# Fitting a minibinder around a tryptophan

A tryptophan sits at the start of a helix in our target, a HEPN domain-containing protein from Chloroflexota. With two nearby phenylalanines, it forms the aromatic patch that our 64-residue minibinder faces. Every structure and binding effect here is computed rather than measured.

Here is the target: MARALTPETRIKKARALIEDARKIEKPQSVGWAFFSYTANVKDNLRKAFELVKLINHSPATPEDVKADARAVIEEISQAEKEILGK

And here is the starting binder: SEELERMIAEYRQFMGAFQVLRDFIEEATDPEERAELEEAKEEGKRMFARFMVRFRAVLRRLAQ

In silico complex, binder last:
């Protein structure tokens, strides 16, 4: 069936993955659970990026949609900093 | 089956967590930090071993 998602649908799904990453419960310990948590967050954000990474370079895509895709890429970077970075 | 799908997802989660931990170990220079990371790795290996016992049992049941 549809391998071809619209750019708008890709953006919507990417934002959902970012939100899912923010909702993952942070562990209280710094042992194994921390690395499992970190991997889960990274995987969500990687999938979000893969959904939107080519939209800005698509010649047929309207400029407002391309701008939205660029915004999502910034949201991914910011989410990684807020969740995992210091 | 849902059970198999959940176990495959859990397997992948273990592999992802080991990769993150490996990245931390490669960057660590402080001996105390490295010791703590190695302890976390051993904890992860024990958890993975217990998971693999369950996973093999499921695979065996589904095969016959």
């Amino acid at each position: 069936m549809a391998r071809a998602l619209t750019p708008e649908t890709r953006i919507k799904k990417a934002r959902a993955l970012i939100e899912d990453a923010r909702k993952i419960e942070k562990p209280q310990s710094v042992g194994w659970a921390f690395f499992s948590y970190t991997a889960n967050v990274k995987d969500n954000l990687r999938k979000a990026f893969e959904l939107v990474k080519l939209i800005n370079h698509s010649p047929a895509t309207p400029e407002d949609v391309k701008a939205d895709a660029r915004a999502v890429i910034e949201e991914i970077s910011q989410a990684e900093k807020e969740i995992l970075g210091k | 089956s849902e059970e198999l799908e959940r176990m495959i997802a859990e397997y992948r989660q273990f592999m992802g967590a080991f990769q993150v931990l490996r990245d931390f170990i490669e960057e660590a220079t402080d001996p105390e930090e490295r010791a703590e990371l190695e302890e976390a790795k051993e904890e992860g290996k024990r958890m993975f071993a217990r998971f693999m016992v369950r996973f093999r049992a499921v695979l065996r049941r589904l095969a016959q």

That tryptophan is the target's W32. Just before it, V30 and G31 lie in a loop, and F34, F35, S36, T38, A39, N40 and K42 follow along the helix.

The binder meets this site with two helices. From the first, F14, A17, F18 and L21 touch W32, while V20, L21 and F24 touch F35, and Q13 hydrogen-bonds to S36. The second contributes L37, A40, E43 and M47. At each step we swap one or more binder residues in the incumbent, the best design so far, and compare.

## 1. L21A

The L21A variant is predicted to bind the target better. In the binder's first helix, leucine touches both W32 and F35 of the target. Alanine keeps only F35, and the binder's A17 now reaches that ring too. Perhaps the smaller side chain lets the helix settle more comfortably against it. This becomes our incumbent.

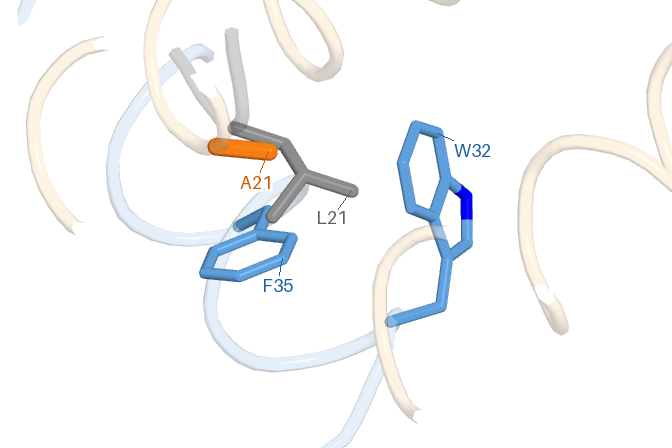
L21A beside the target's W32 and F35, with the old side chain gray, the new one orange and target residues blue. Throughout, dashed lines are the polar contacts of just the one model drawn; the text goes by what most predictions agree on, which may be fewer bonds.

## 2. Q13L/A21E/L37G

If Q13L/A21E/L37G is tested, it should come out behind the incumbent. Q13, which by now only grazes the target's N40, becomes a leucine resting against N40 and D43. E21 still touches F35, but G37 nearly loses it, and the binder's F24 trades F34 for V30. A charge beside an aromatic ring could be costly, as could a helix-loosening glycine, but we can't separate the swaps.

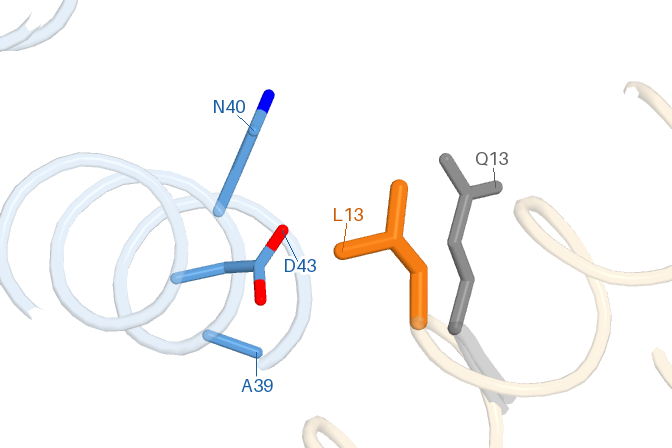
Q13L with the target's A39, N40 and D43.

## 3. Q13N/E27A/K41R

With Q13N/E27A/K41R in place, predicted binding rises. Where glutamine merely brushes the target's N40, the shorter asparagine hydrogen-bonds to N40 and to S36, including its backbone. Position 27 makes no lasting contact either way, and position 41, in the second helix, still only skims W32 and F35. The new bonds are the likeliest explanation, though Q13N is not tried alone. We carry all three swaps forward.

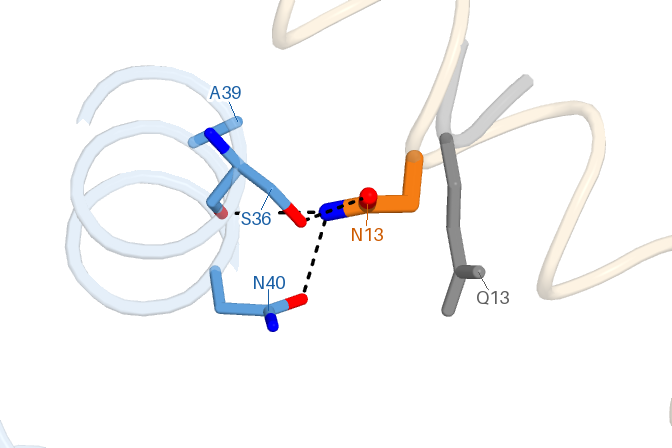
Q13N with the target's S36, A39 and N40.

## 4. F24Y

For F24Y, the computed verdict is an equivalent binder. Tyrosine lies against the target's F34 and F35, just as phenylalanine does. The ring seems to do the same job, and the added hydroxyl finds no new partner on the target. We keep F24.

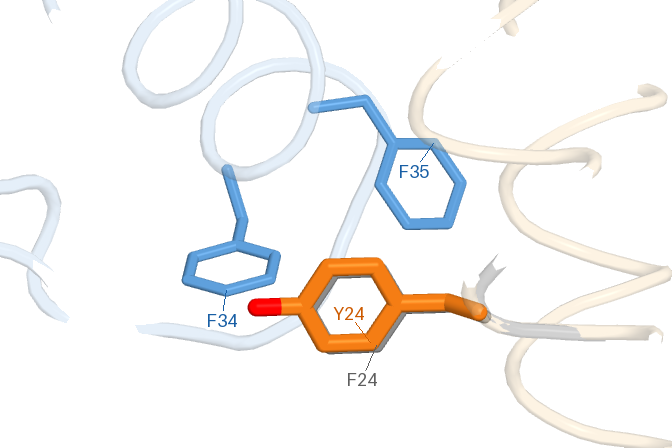
F24Y beside the target's F34 and F35.

## 5. F18L/A40Y/R41L

With F18L/A40Y/R41L, the design likely ranks below the incumbent as a binder. L18 still touches the target's W32, while L41 gives up arginine's faint contacts. Y40 keeps G31 and F35 and extends to V30.

Now look at the binder's E43: it loses both its hydrogen bond to the W32 backbone and its contact with that residue. A bulky tyrosine one turn away may be disturbing it, although the other swaps could contribute.

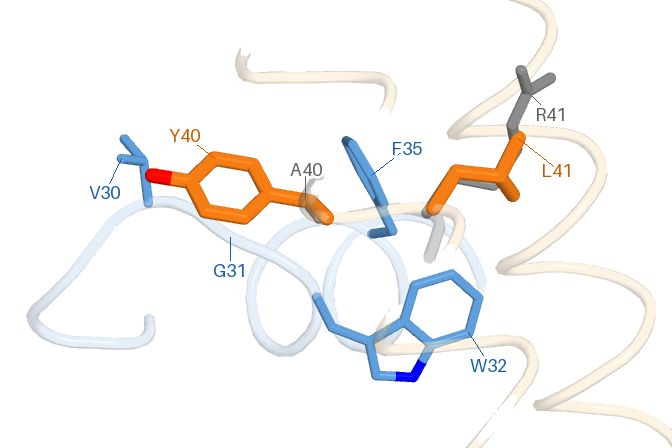
A40Y and R41L with the target's V30, G31, W32 and F35.

## 6. R50E

If R50E is made, we expect the binder to bind equally well. This reverses a charge in the second helix, but neither side chain holds a contact with the target, which probably explains the indifference. The incumbent stays.

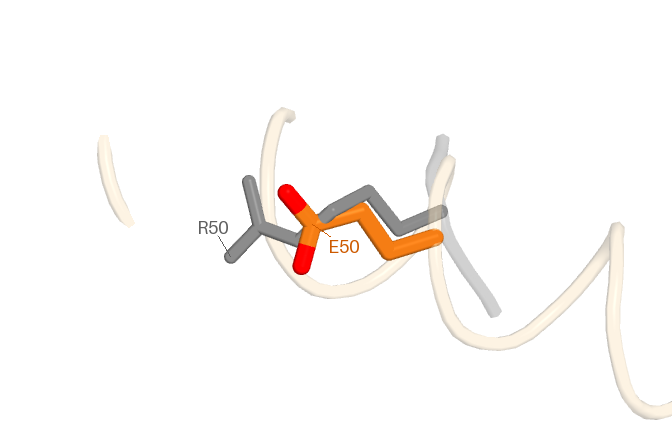
R50E, with no target residue near enough to draw.

## 7. D23E

The D23E variant is modelled to bind about as well as the incumbent. Aspartate, in the first helix, has no stable partner on the target, and the longer glutamate just reaches K42. Opposite charges attract, but such a glancing encounter apparently adds little. We keep D23.

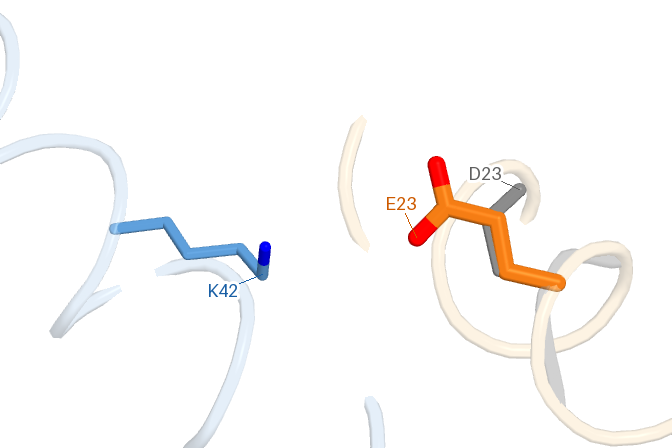
D23E near the target's K42.

## 8. I8T/F24Y/E42A

Put to the test, I8T/F24Y/E42A should come out level with the incumbent. Binder positions 8 and 42 stay clear of the target before and after, and Y24 again preserves the contacts with F34 and F35. With the interface so little altered, a tie makes sense, and nothing is adopted.

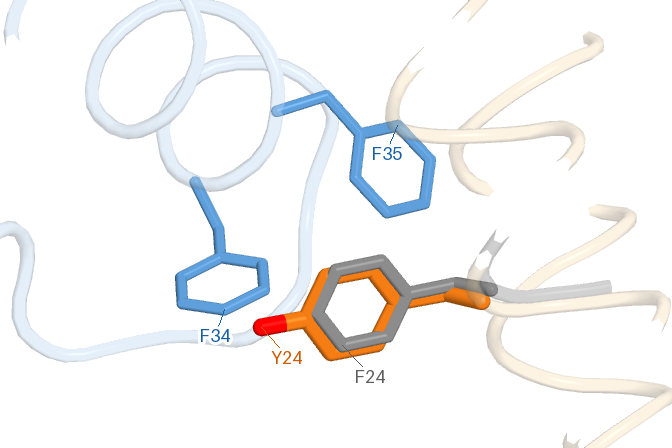
F24Y, one of this step's swaps, with the target's F34 and F35.

## 9. F24Y/E36I/R41L

With F24Y/E36I/R41L in place, computed binding stays level. In the second helix, isoleucine picks up a nonpolar contact with the target's V30 that glutamate lacks. L41 brushes W32 and F35 as arginine does, and Y24 keeps its usual partners. The extra contact brings no net gain, so the incumbent holds.

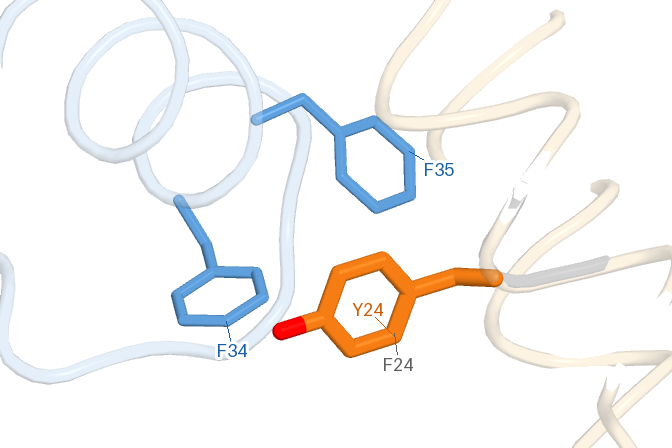
F24Y from this combination, next to the target's F34 and F35.

## 10. F24M

The predicted verdict on F24M is an equivalent binder. Methionine has no ring, yet its flexible, nonpolar chain touches the target's F34 and F35 as phenylalanine does. So this position seems to need greasy bulk more than aromatic character. F24 remains.

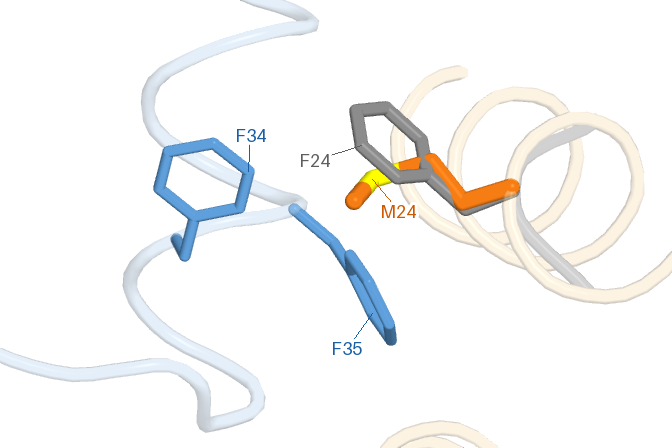
F24M beside the target's F34 and F35.

## 11. A17R

With A17R, the design likely ranks far below the incumbent in binding. Alanine sits in the middle of the interface, against the target's W32 and F35. Arginine keeps both and adds a hydrogen bond to S36, but the binder's N13 loses its own bonds to that serine. We can infer that a long, charged side chain crowds this spot and displaces a better arrangement.

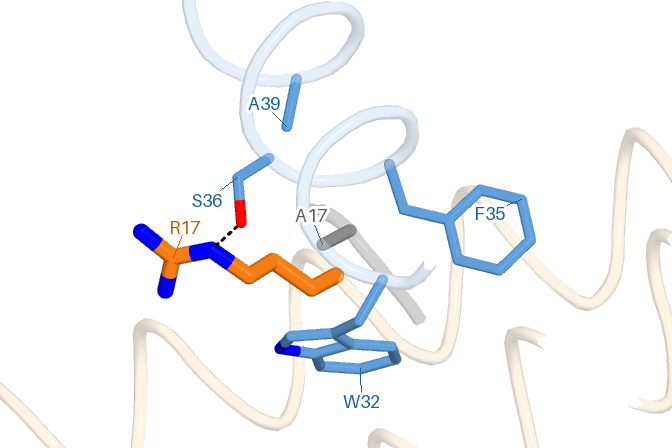
A17R among the target's W32, F35, S36 and A39.

## 12. A21S

Make A21S, and the binder is expected to bind equally well. Serine touches the target's F35 just as alanine does. Set beside step 1, this suggests that small size is what counts here, and that a hydroxyl is tolerated. We stay with alanine.

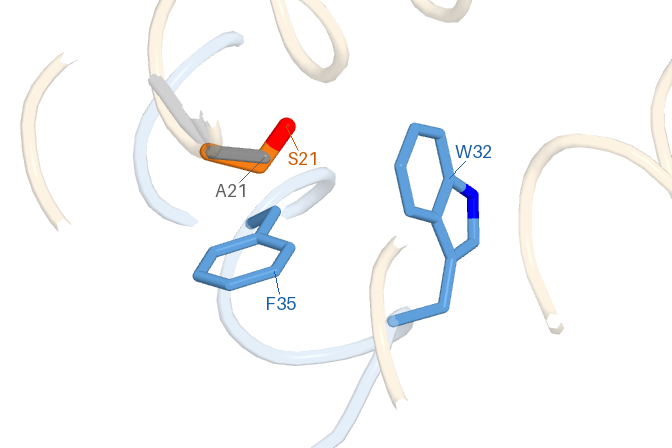
A21S beside the target's W32 and F35.

## 13. A40L

The A40L variant is predicted to bind the target worse. Leucine keeps alanine's partners, the target's G31 and F35, but the binder's E43 loses its hydrogen bond to the W32 backbone. That echoes step 5, now with a single swap. Glycine lets a partner come very close, and extra bulk at position 40 probably spoils that approach.

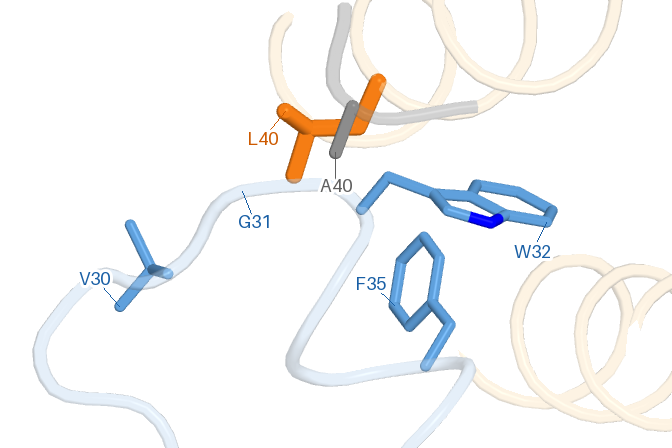
A40L with the target's V30, G31, W32 and F35.

## 14. F24Y/E42A/L59K

If we test F24Y/E42A/L59K, it should tie with the incumbent. Y24 meets the target's F34 and F35 as before. The other swaps remove one charge and add another in the second helix, at positions that don't engage the target in either form. The incumbent is unchanged.

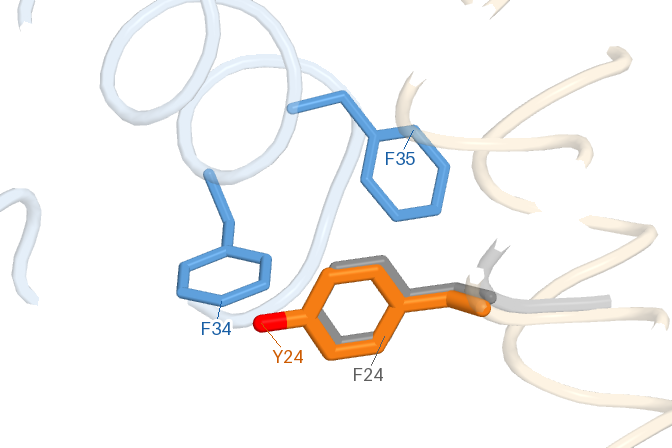
F24Y in this variant, with the target's F34 and F35.

## 15. A21E/A40V/E43Q

With A21E/A40V/E43Q in place, predicted binding falls. E21 keeps the target's F35, V40 adds W32 to alanine's contacts, and the binder's N13 nestles against S36. But Q43 loses glutamate's backbone hydrogen bond and only grazes W32.

The exposed backbone NH groups at the start of a helix generally welcome a negative charge, so neutral glutamine may be a poorer partner. The larger residues at 21 and 40 are also suspects.

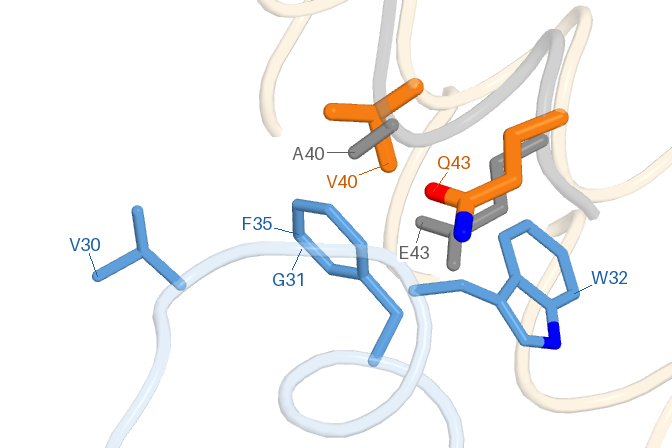
A40V and E43Q with the target's V30, G31, W32 and F35.

## 16. V20T

For V20T, the modelled verdict is an impaired binder. Valine, in the first helix, spans the target's F35, T38 and A39. Threonine has nearly the same shape, with a hydroxyl replacing a methyl, and it loses A39. This small, largely nonpolar hollow seems to prefer the methyl.

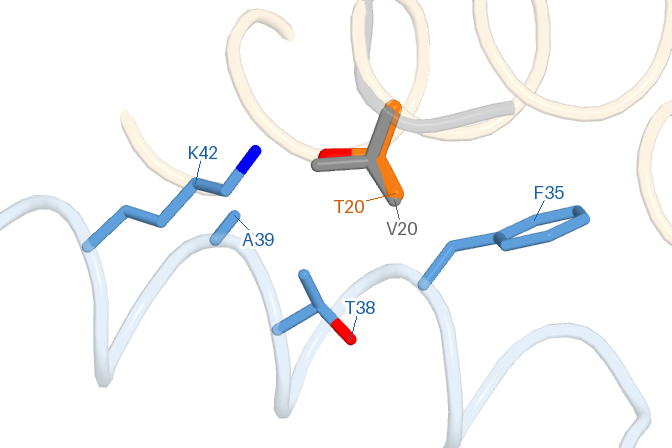
V20T with the target's F35, T38, A39 and K42.

## 17. V20Y

With V20Y, the design likely ranks far below the incumbent as a binder. Tyrosine keeps the target's T38 and A39 and reaches K42, but gives up F35. The ring is probably too large for the space valine fills. Taken with threonine, that suggests both size and polarity matter here.

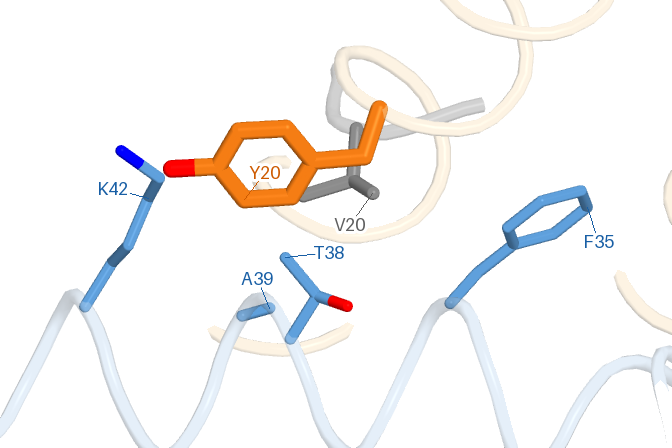
V20Y with the target's F35, T38, A39 and K42.

## What this target wants

The best design overall is the one from step 3, carrying Q13N/L21A/E27A/K41R. It is predicted to bind far better than the starting binder, and its interface is modelled with confidence.

Here is its sequence: SEELERMIAEYRNFMGAFQVARDFIEAATDPEERAELEEAREEGKRMFARFMVRFRAVLRRLAQ

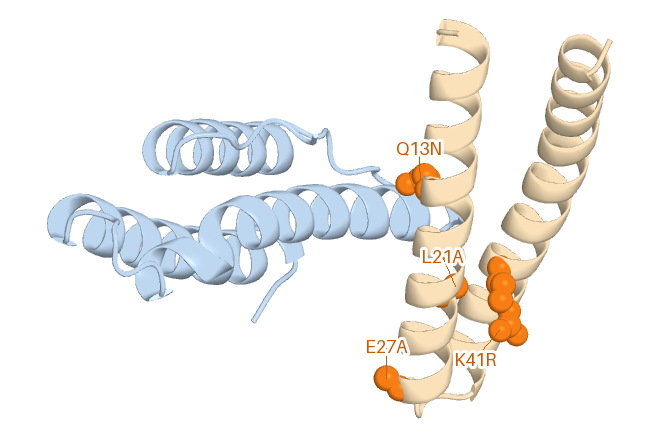
The whole final complex, with the target pale blue, the binder pale orange and the side chains that differ from the start as orange spheres.

The predictions favor a close, mostly nonpolar fit around the target's W32 and F35. The binder's F14, F18 and M47 flank the tryptophan, and L37 meets F35, though none is varied alone. Position 24 covers F34 and F35 about equally well with phenylalanine, tyrosine or methionine.

Among those larger residues, the predictions favor small ones: alanine at 17 and 40, alanine or serine at 21, and valine at 20. They also appear to favor polar anchors on either side, with the binder's N13 bonding to the target's S36 and N40, and the binder's E43 to the W32 backbone.

What they discourage is bulk at binder positions 17, 20, 21 and 40, a polar replacement for V20, and swaps that break those anchoring bonds. Changing charges away from the interface offers little, and an added contact is no bargain if it costs the close fit.